A protein surface that mixes charged groups with hydrophobic ones poses a double problem: a binder has to cover the oily side chains while compensating the polar ones for the water they lose. The site considered here is such a surface, on a putative toxin-antitoxin system toxin component of the PIN family, from Burkholderiales.

Target sequence: MPDFPATDSAHTAPRIVIDTQVIMDWLVFRDPRAQALAQAVVGRQVQWIGETAMLDELRHVLGRGVAAQFKPDLAWIESQFEQHCQMIASASPPAVRLVCRDPDDQKFIDLALAQRAHWLLSRDRAVLALAKRARAQGLLILNPDKWTPPPPACLAA

Starting minibinder, 63 residues: MKLKNLNKEQEEKVEKIIRTFKKDVAYILSEYPGEKDRKIAKYIIEKQYKLFLKQLEEVENEN

The two are predicted to dock like this:
């Protein structure tokens, strides 16, 4: 079985990219399946990274009122991005680009590869179909239900 | 889901829940055409359907 990629002893948290549906499970639907991810992000066991376009996508979805029944707290959602998401402002293209058949998801794959993220979490079959090729580039593409956060105590010690 | 032995008040609640669900789904489809793929709309509709089933179950469990 492959081991976790080695990290520097400088206490750098492994980086994670999450797609819009997984973000919504956490911040909008409050789905219990997102709790382990939320705890790992808030506890700094992983570093959530993103781009402004991803937050803009969520703003557009929520601004249309299509999830109003879930009573999203927009100020709190914005604060979660501000507090916990490292926004990458100048994205270099990845050295190897993996093309997704769903072009709306391409930005997540490109960011994950360009930033050398450890994980990209998605429920989308088009994204998950890239998992084998992404592994060759050092990126684990996983369904969030199969993802296990790194141990918090080991990182603190 | 089995909605048995509903009184008139419960039947009115169920009719309102169904009407609201239909309105919400139609609204999602009307508002989500040109911004992004329909994948996000389908995912939100799935969550709405789960909420709808929960609301029906709550009416059934009222005494």
């Amino acid at each position: 079985m492959p081991d976790f990629p080695a990290t520097d002893s400088a206490h750098t948290a492994p980086r994670i990219v999450i797609d819009t549906q997984v973000i919504m499970d956490w911040l909008v639907f409050r789905d219990p399946r997102a709790q382990a991810l939320a705890q790992a992000v808030v506890g700094r066991q992983v570093q959530w990274i993103g781009e402004t376009a991803m937050l803009d996508e969520l703003r557009h979805v929520l601004g249309r009122g299509v999830a109003a029944q879930f009573k999203p707290d927009l100020a709190w959602i914005e604060s979660q991005f501000e507090q916990h998401c490292q926004m990458i402002a100048s994205a270099s293209p990845p050295a190897v680009r993996l093309v997704c058949r769903d072009p709306d998801d391409q930005k997540f794959i490109d960011l994950a590869l360009a930033q050398r993220a450890h994980w990209l979490l998605s429920r989308d079959r088009a994204v998950l179909a890239l998992a084998k090729r992404a592994r060759a580039q050092g990126l684990l593409i996983l369904n969030p239900d199969k993802w296990t956060p790194p141990p918090p105590a080991c990182l603190a010690a | 889901m089995k909605l048995k032995n509903l009184n008139k008040e419960q039947e009115e609640k169920v009719e309102k829940i169904i009407r609201t669900f239909k309105k919400d789904v139609a609204y999602i489809l009307s508002e989500y055409p040109g911004e992004k793929d329909r994948k996000i709309a389908k995912y939100i509709i799935e969550k709405q359907y789960k909420l709808f089933l929960k609301q029906l179950e709550e009416v059934e469990n009222e005494n």

Every structure and every change in binding is a prediction, not a measurement. The binder meets the target with two helices. Each trial makes one or more swaps in the current lead, the best design so far, and is compared with it.

Q: What does E31P + E35K do to the starting design?

A: It ranks about the same and is not kept. Proline in helix 1 preserves the backbone hydrogen bond to target R64 but no longer rests against target V66. In helix 2, binder K35 grazes target D104 and binder K36 settles against it, with no net benefit.

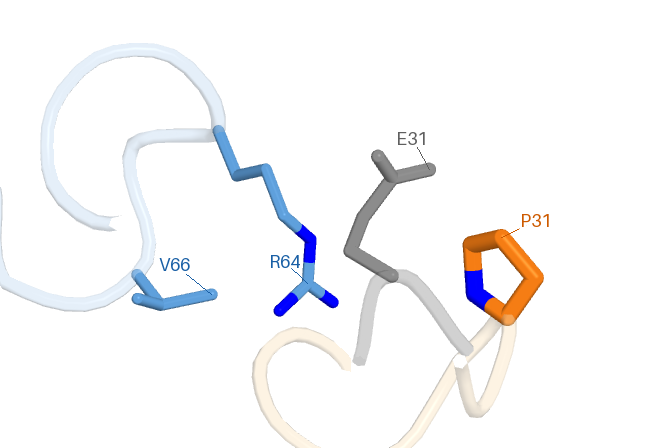
E31P beside target R64 and V66, with the old side chain gray, the new one orange and target residues blue. The close-ups each come from a single predicted structure, whose polar contacts are dashed; the description keeps to bonds found in a majority of the models.

Q: How does D37N + K47E fare?

A: It scores far below the current lead, and the model cannot place it reliably. Binder K47, in helix 2, normally forms salt bridges with target D25 and D31. An acid there probably repels both, outweighing any relief from removing the binder's D37 charge near target D104.

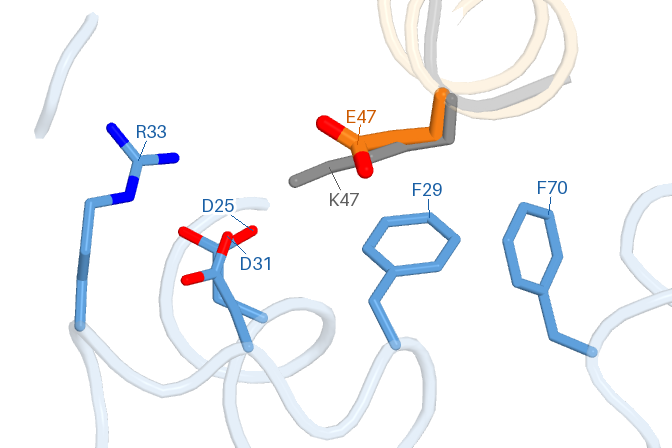
K47E with target D25, F29, D31, R33 and F70.

Q: What follows from Y27H alone?

A: The swap is predicted to stabilize the complex, and this variant becomes the current lead. Like tyrosine, histidine in helix 1 hydrogen-bonds to the backbone of target R64 and lies against target V66. The smaller ring may fit more comfortably, but the contacts do not explain the gain.

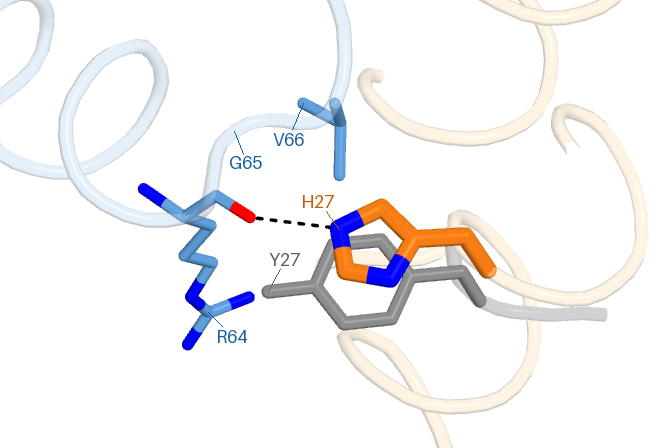
Y27H beside target R64, G65 and V66.

Q: Where does D24K + Y32M + K47E + L51M rank?

A: It ranks lower and is dropped. Binder E47 still touches target F29 and F70, but faces like charges at target D25 and D31, a likely cost. Binder K24 loses the hydrogen bond to target Q69, loop residue M32 trades target R64 for V61, and M51 packs much as leucine does.

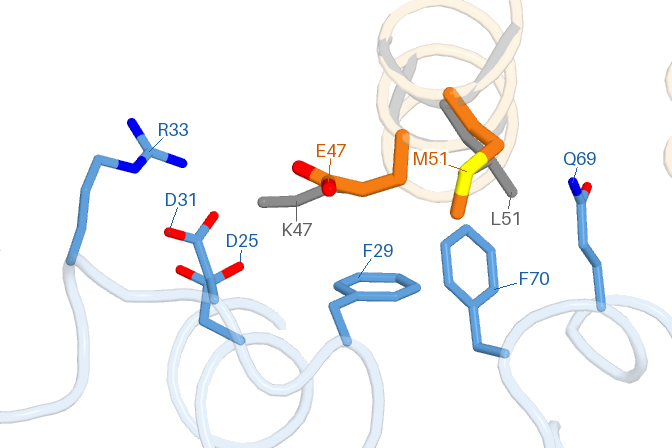
K47E + L51M with target D25, F29, D31, Q69 and F70.

Q: What is the effect of D24S + K39H + K47H + Q48V?

A: The prediction comes out level, so the current lead stays. Both lysines give up their salt bridges, but binder H39 hydrogen-bonds to target D102 and binder H47 to target D25. Binder S24 keeps the bond to target Q69, while V48 only packs against target F70. Hydrogen bonds may be adequate partners for these acids, perhaps helped by a new salt bridge from binder K36 to target D104.

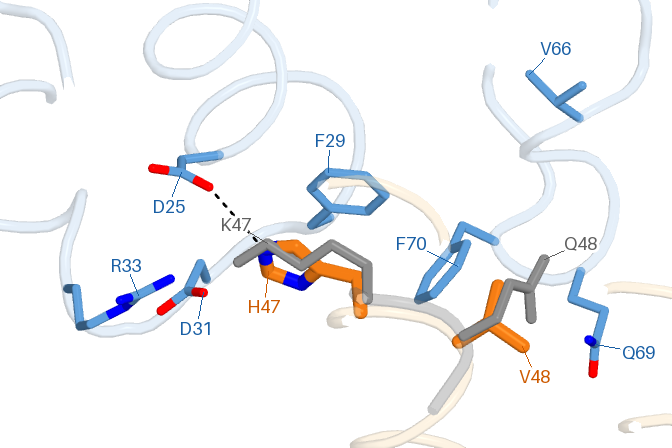
K47H + Q48V with target D25, F29, D31, V66 and F70.

Q: How does D24Y compare?

A: It scores about the same and is set aside. The tyrosine, in helix 1, leans on target Q69 instead of hydrogen-bonding to it, and binder Q48 and Q55 lose their bonds to that residue too. This suggests that those bonds are worth little, or that packing can replace them.

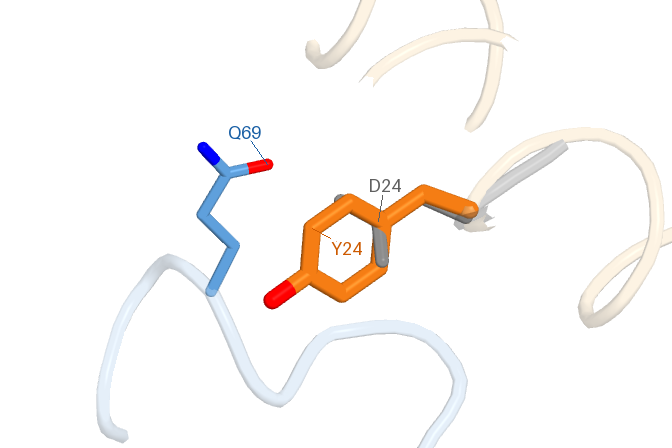
D24Y beside target Q69.

Q: What happens with H27E + D37W + Q48L + L51I?

A: The variant is less likely to bind, by the model, and is not kept. Binder W37 reaches target E57, H60 and V61, but positions 27 and 32 both let go of target R64 and V66. Binder L48 cannot make glutamine's side-chain hydrogen bonds, and I51 retains only target F70. The loosened hold around target V66 plausibly outweighs the new packing.

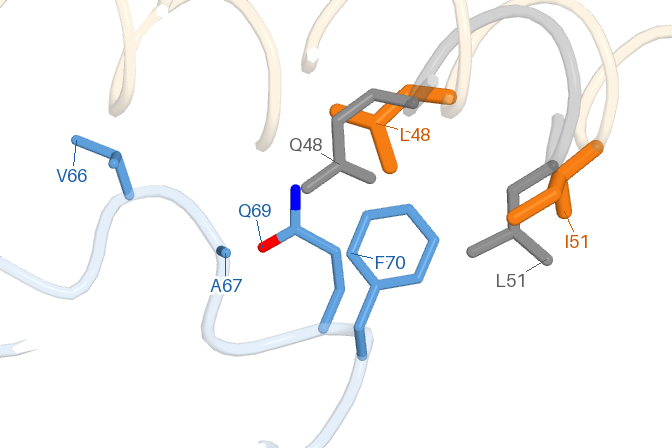
Q48L + L51I with target V66, A67, Q69 and F70.

Q: What does the model make of T20D + E31G + I44L + L51K?

A: It ranks far lower, with no dependable binding arrangement. Glycine may loosen helix 1, and lysine puts a charge where binder L51 covers target Q69 and F70. With four swaps and no contacts to inspect, the cause remains open.

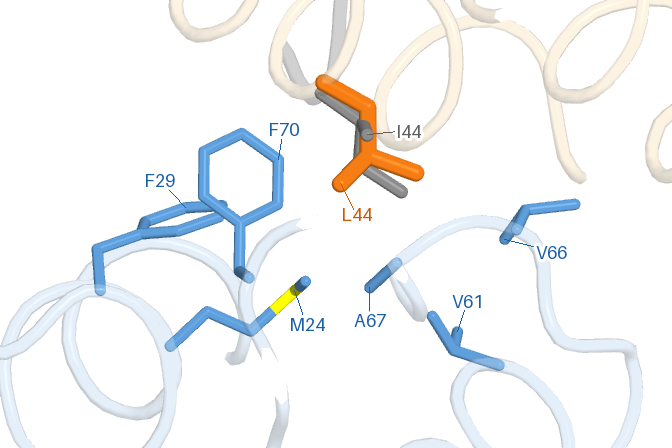
I44L among target M24, F29, V61, V66 and F70.

Q: How does I28V + I40W turn out?

A: It comes out ahead in the prediction, and both swaps carry forward. Binder I40 only brushes target T20, Q21 and V61, whereas tryptophan's broad ring presses against these and target M24. Nearby, binder Y43 leaves target R123 and gains hydrogen bonds to the backbone of target Q21 and D25. Position 28 still touches target V66, so better filling by W40 is the likelier explanation, though it is not tested alone.

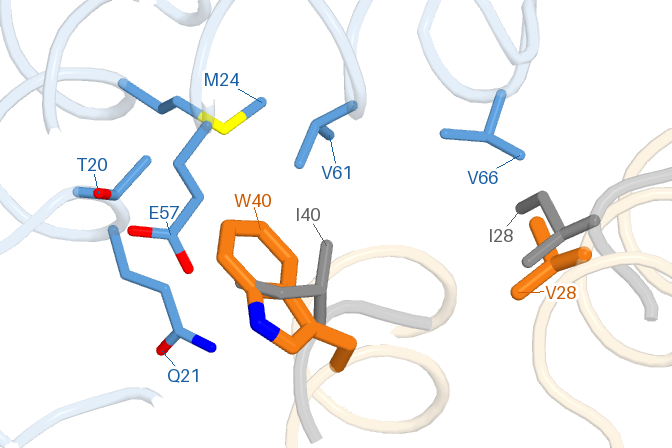
I40W + I28V with target T20, Q21, M24, V61 and V66.

Q: What does the charge reversal K50E do?

A: Predicted binding is essentially unchanged, and the current lead stands. Binder K50 sits near the positive target R33, while glutamate sits near the negative target D31, apparently exchanging one repulsion for another.

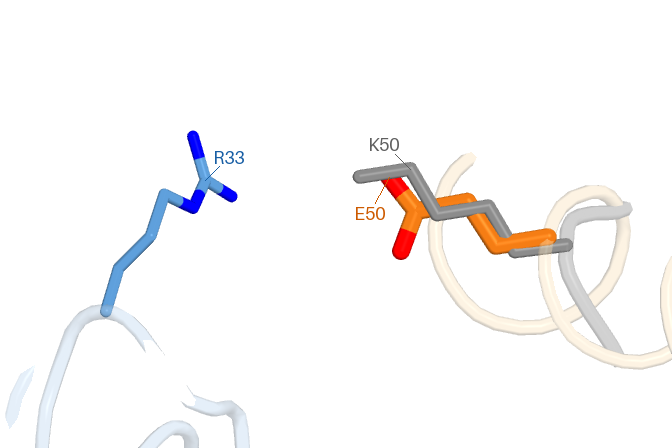
K50E beside target R33.

Q: Where does V28M + Y43F + K47W + Q48H land?

A: It comes out far behind in the prediction, with no convincing placement on the target. Phenylalanine lacks the hydroxyl that lets binder Y43 hydrogen-bond to target Q21 and D25, and tryptophan cannot form the salt bridges of binder K47. Disturbing both partners of target D25 at once may be the problem.

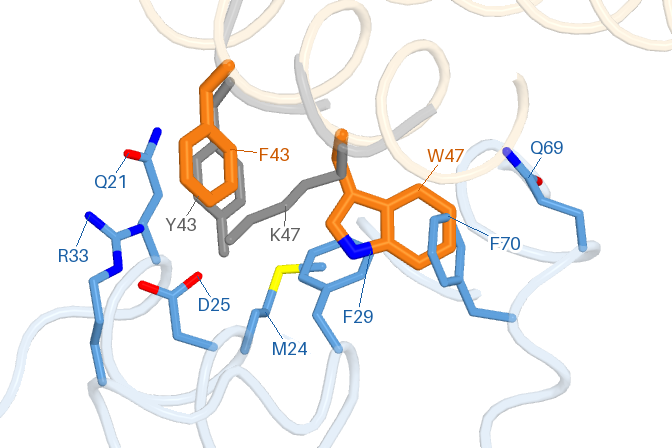
Y43F + K47W overlaid on the earlier design's pose, with target Q21, M24, D25, F29 and F70.

Q: What comes of V28I + I44L + Q48H + K50E?

A: This variant is more likely to bind, by the model, and becomes the current lead. Binder I28 and L44 keep contact with target V66. Binder H48 preserves the hydrogen bond to that residue's backbone and adds packing against target F70. Binder E50 now forms a salt bridge with target R33, although it remains near target D31. Since K50E alone is neutral, the gain seems to need one or more of its companions.

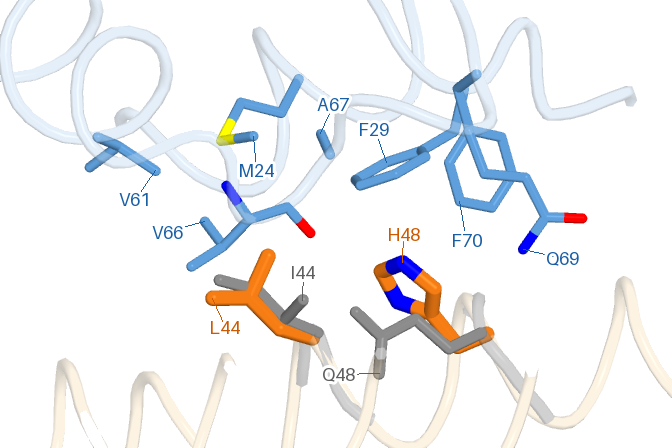
Q48H + I44L with target M24, V66, Q69 and F70.

Q: How does H27Y + S30Y + W40Y + H48R score?

A: It scores far below the current lead. Binder Y40 holds target T20 and V61 but misses Q21 and M24. Binder R48 loses the bond to the backbone of target V66, and Y30 makes no lasting contact. The smaller ring at 40 and the reversal of the favorable Y27H are both plausible costs.

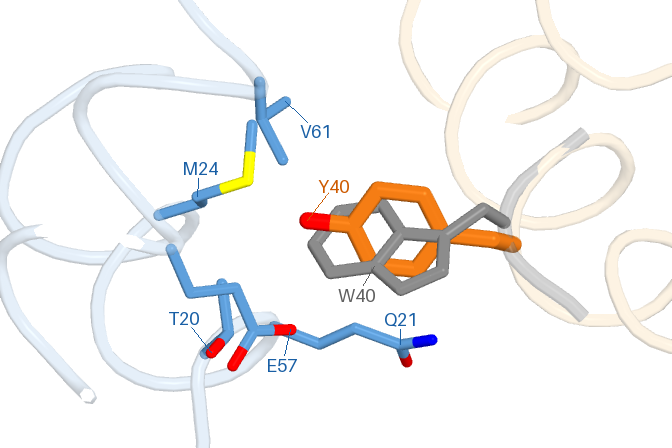
W40Y with target T20, Q21, M24, E57 and V61.

Q: And H48R by itself?

A: It ranks level with the current lead and is not adopted. Arginine gives up target V66 and F70 to lie against target Q69, which loses its hydrogen bonds to binder D24 and Q55. Position 48 therefore looks tolerant, and the previous trial's drop probably involves the other swaps.

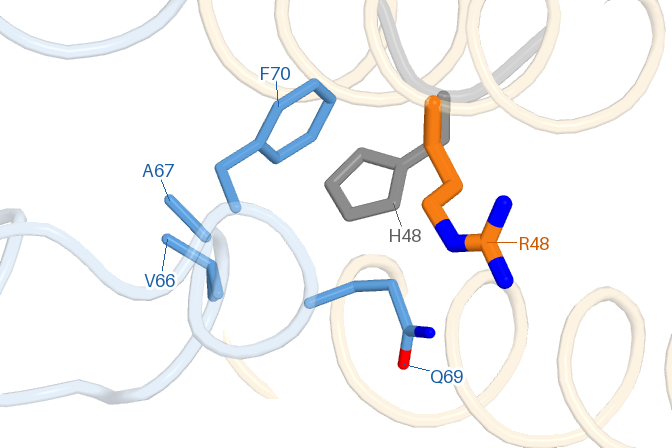
H48R with target V66, A67, Q69 and F70.

Q: What is predicted for K47W + Q55Y?

A: The pair is predicted to destabilize the complex greatly and is discarded. The binder moves to another surface, with W47 against target W119, L140, L142 and P150, and Y55 just reaching target R135. A bulky ring probably suits the acidic spot at target D25 and D31 poorly, and the new contacts do not make up for leaving it.

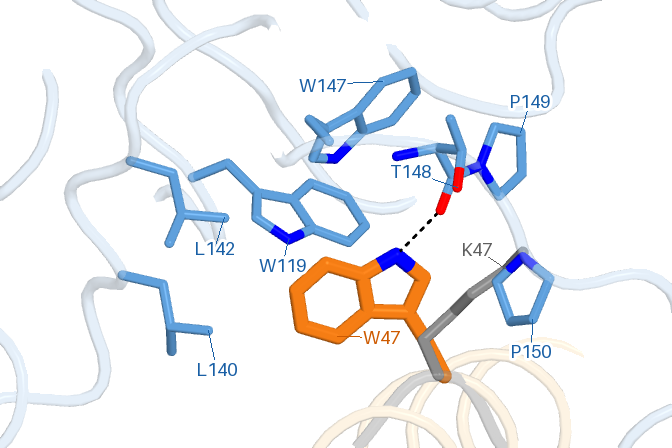
K47W with the two designs overlaid, showing target W119, L140, L142, T148 and P150.

Q: How does L44F + K47R + E50A + L51Y compare?

A: It ranks lower, leaving the current lead in place. Binder F44 adds packing against target M24, F29 and V61, and Y51 keeps leucine's partners. However, binder R47 bridges only to target D25 and lies near the positive target R33 and R123, while A50 loses the bridge to R33. Binder H27 and Y32 also lose hydrogen bonds to target R64. These polar losses seem to outweigh the extra packing.

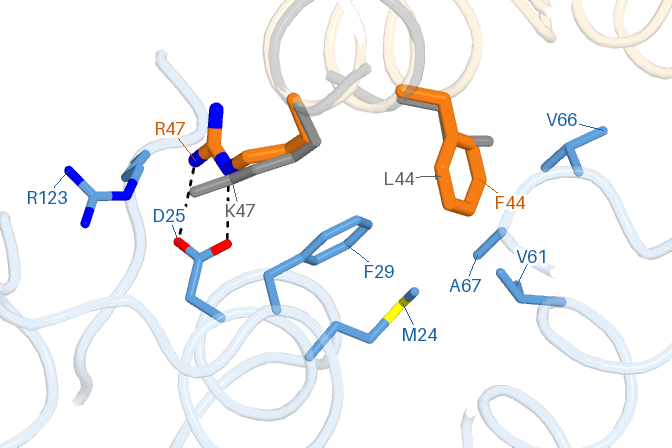
K47R + L44F with target M24, D25, F29, V61, V66 and R123.

The best design overall comes from the V28I + I44L + Q48H + K50E trial. It differs from the start by Y27H + I40W + I44L + Q48H + K50E, ranks far higher than the start in the prediction, and has a confidently modelled interface.

Final sequence: MKLKNLNKEQEEKVEKIIRTFKKDVAHILSEYPGEKDRKWAKYLIEKHYELFLKQLEEVENEN

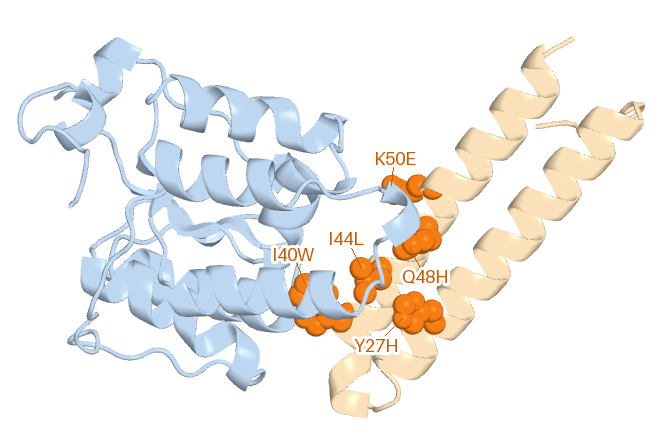
The final complex, with the target pale blue, the binder pale orange and side chains that differ from the start as orange spheres.

The predictions favor a binder whose second helix combines close packing with partners for the target's acids. They favor tryptophan at 40, spanning target T20, Q21, M24 and V61, and tyrosine at 43, hydrogen-bonding to target Q21 and D25. Binder K39 pairs with target D102, D105 and D124, and binder K47 with target D25 and D31, although histidines are tolerated at both positions in one combination.

Around target R64 and V66, the preferred binder has histidine at 27, the only gain isolated by a single swap, with tyrosine at 32 and aliphatic side chains at 28 and 44. Binder L51 covers target Q69 and F70. Binder H48 and E50 belong to the best combination, but these positions, like 24, each accept a single swap with little predicted effect.

The predictions argue against glutamate or tryptophan at binder position 47 and, more tentatively, against arginine there, a smaller ring at 40, loss of the hydroxyl at 43, or an acid at 27. All of these warnings come from combined swaps. Added bulk appears unfavorable when it comes at the expense of the contacts with the target's acids or with its R64 and V66.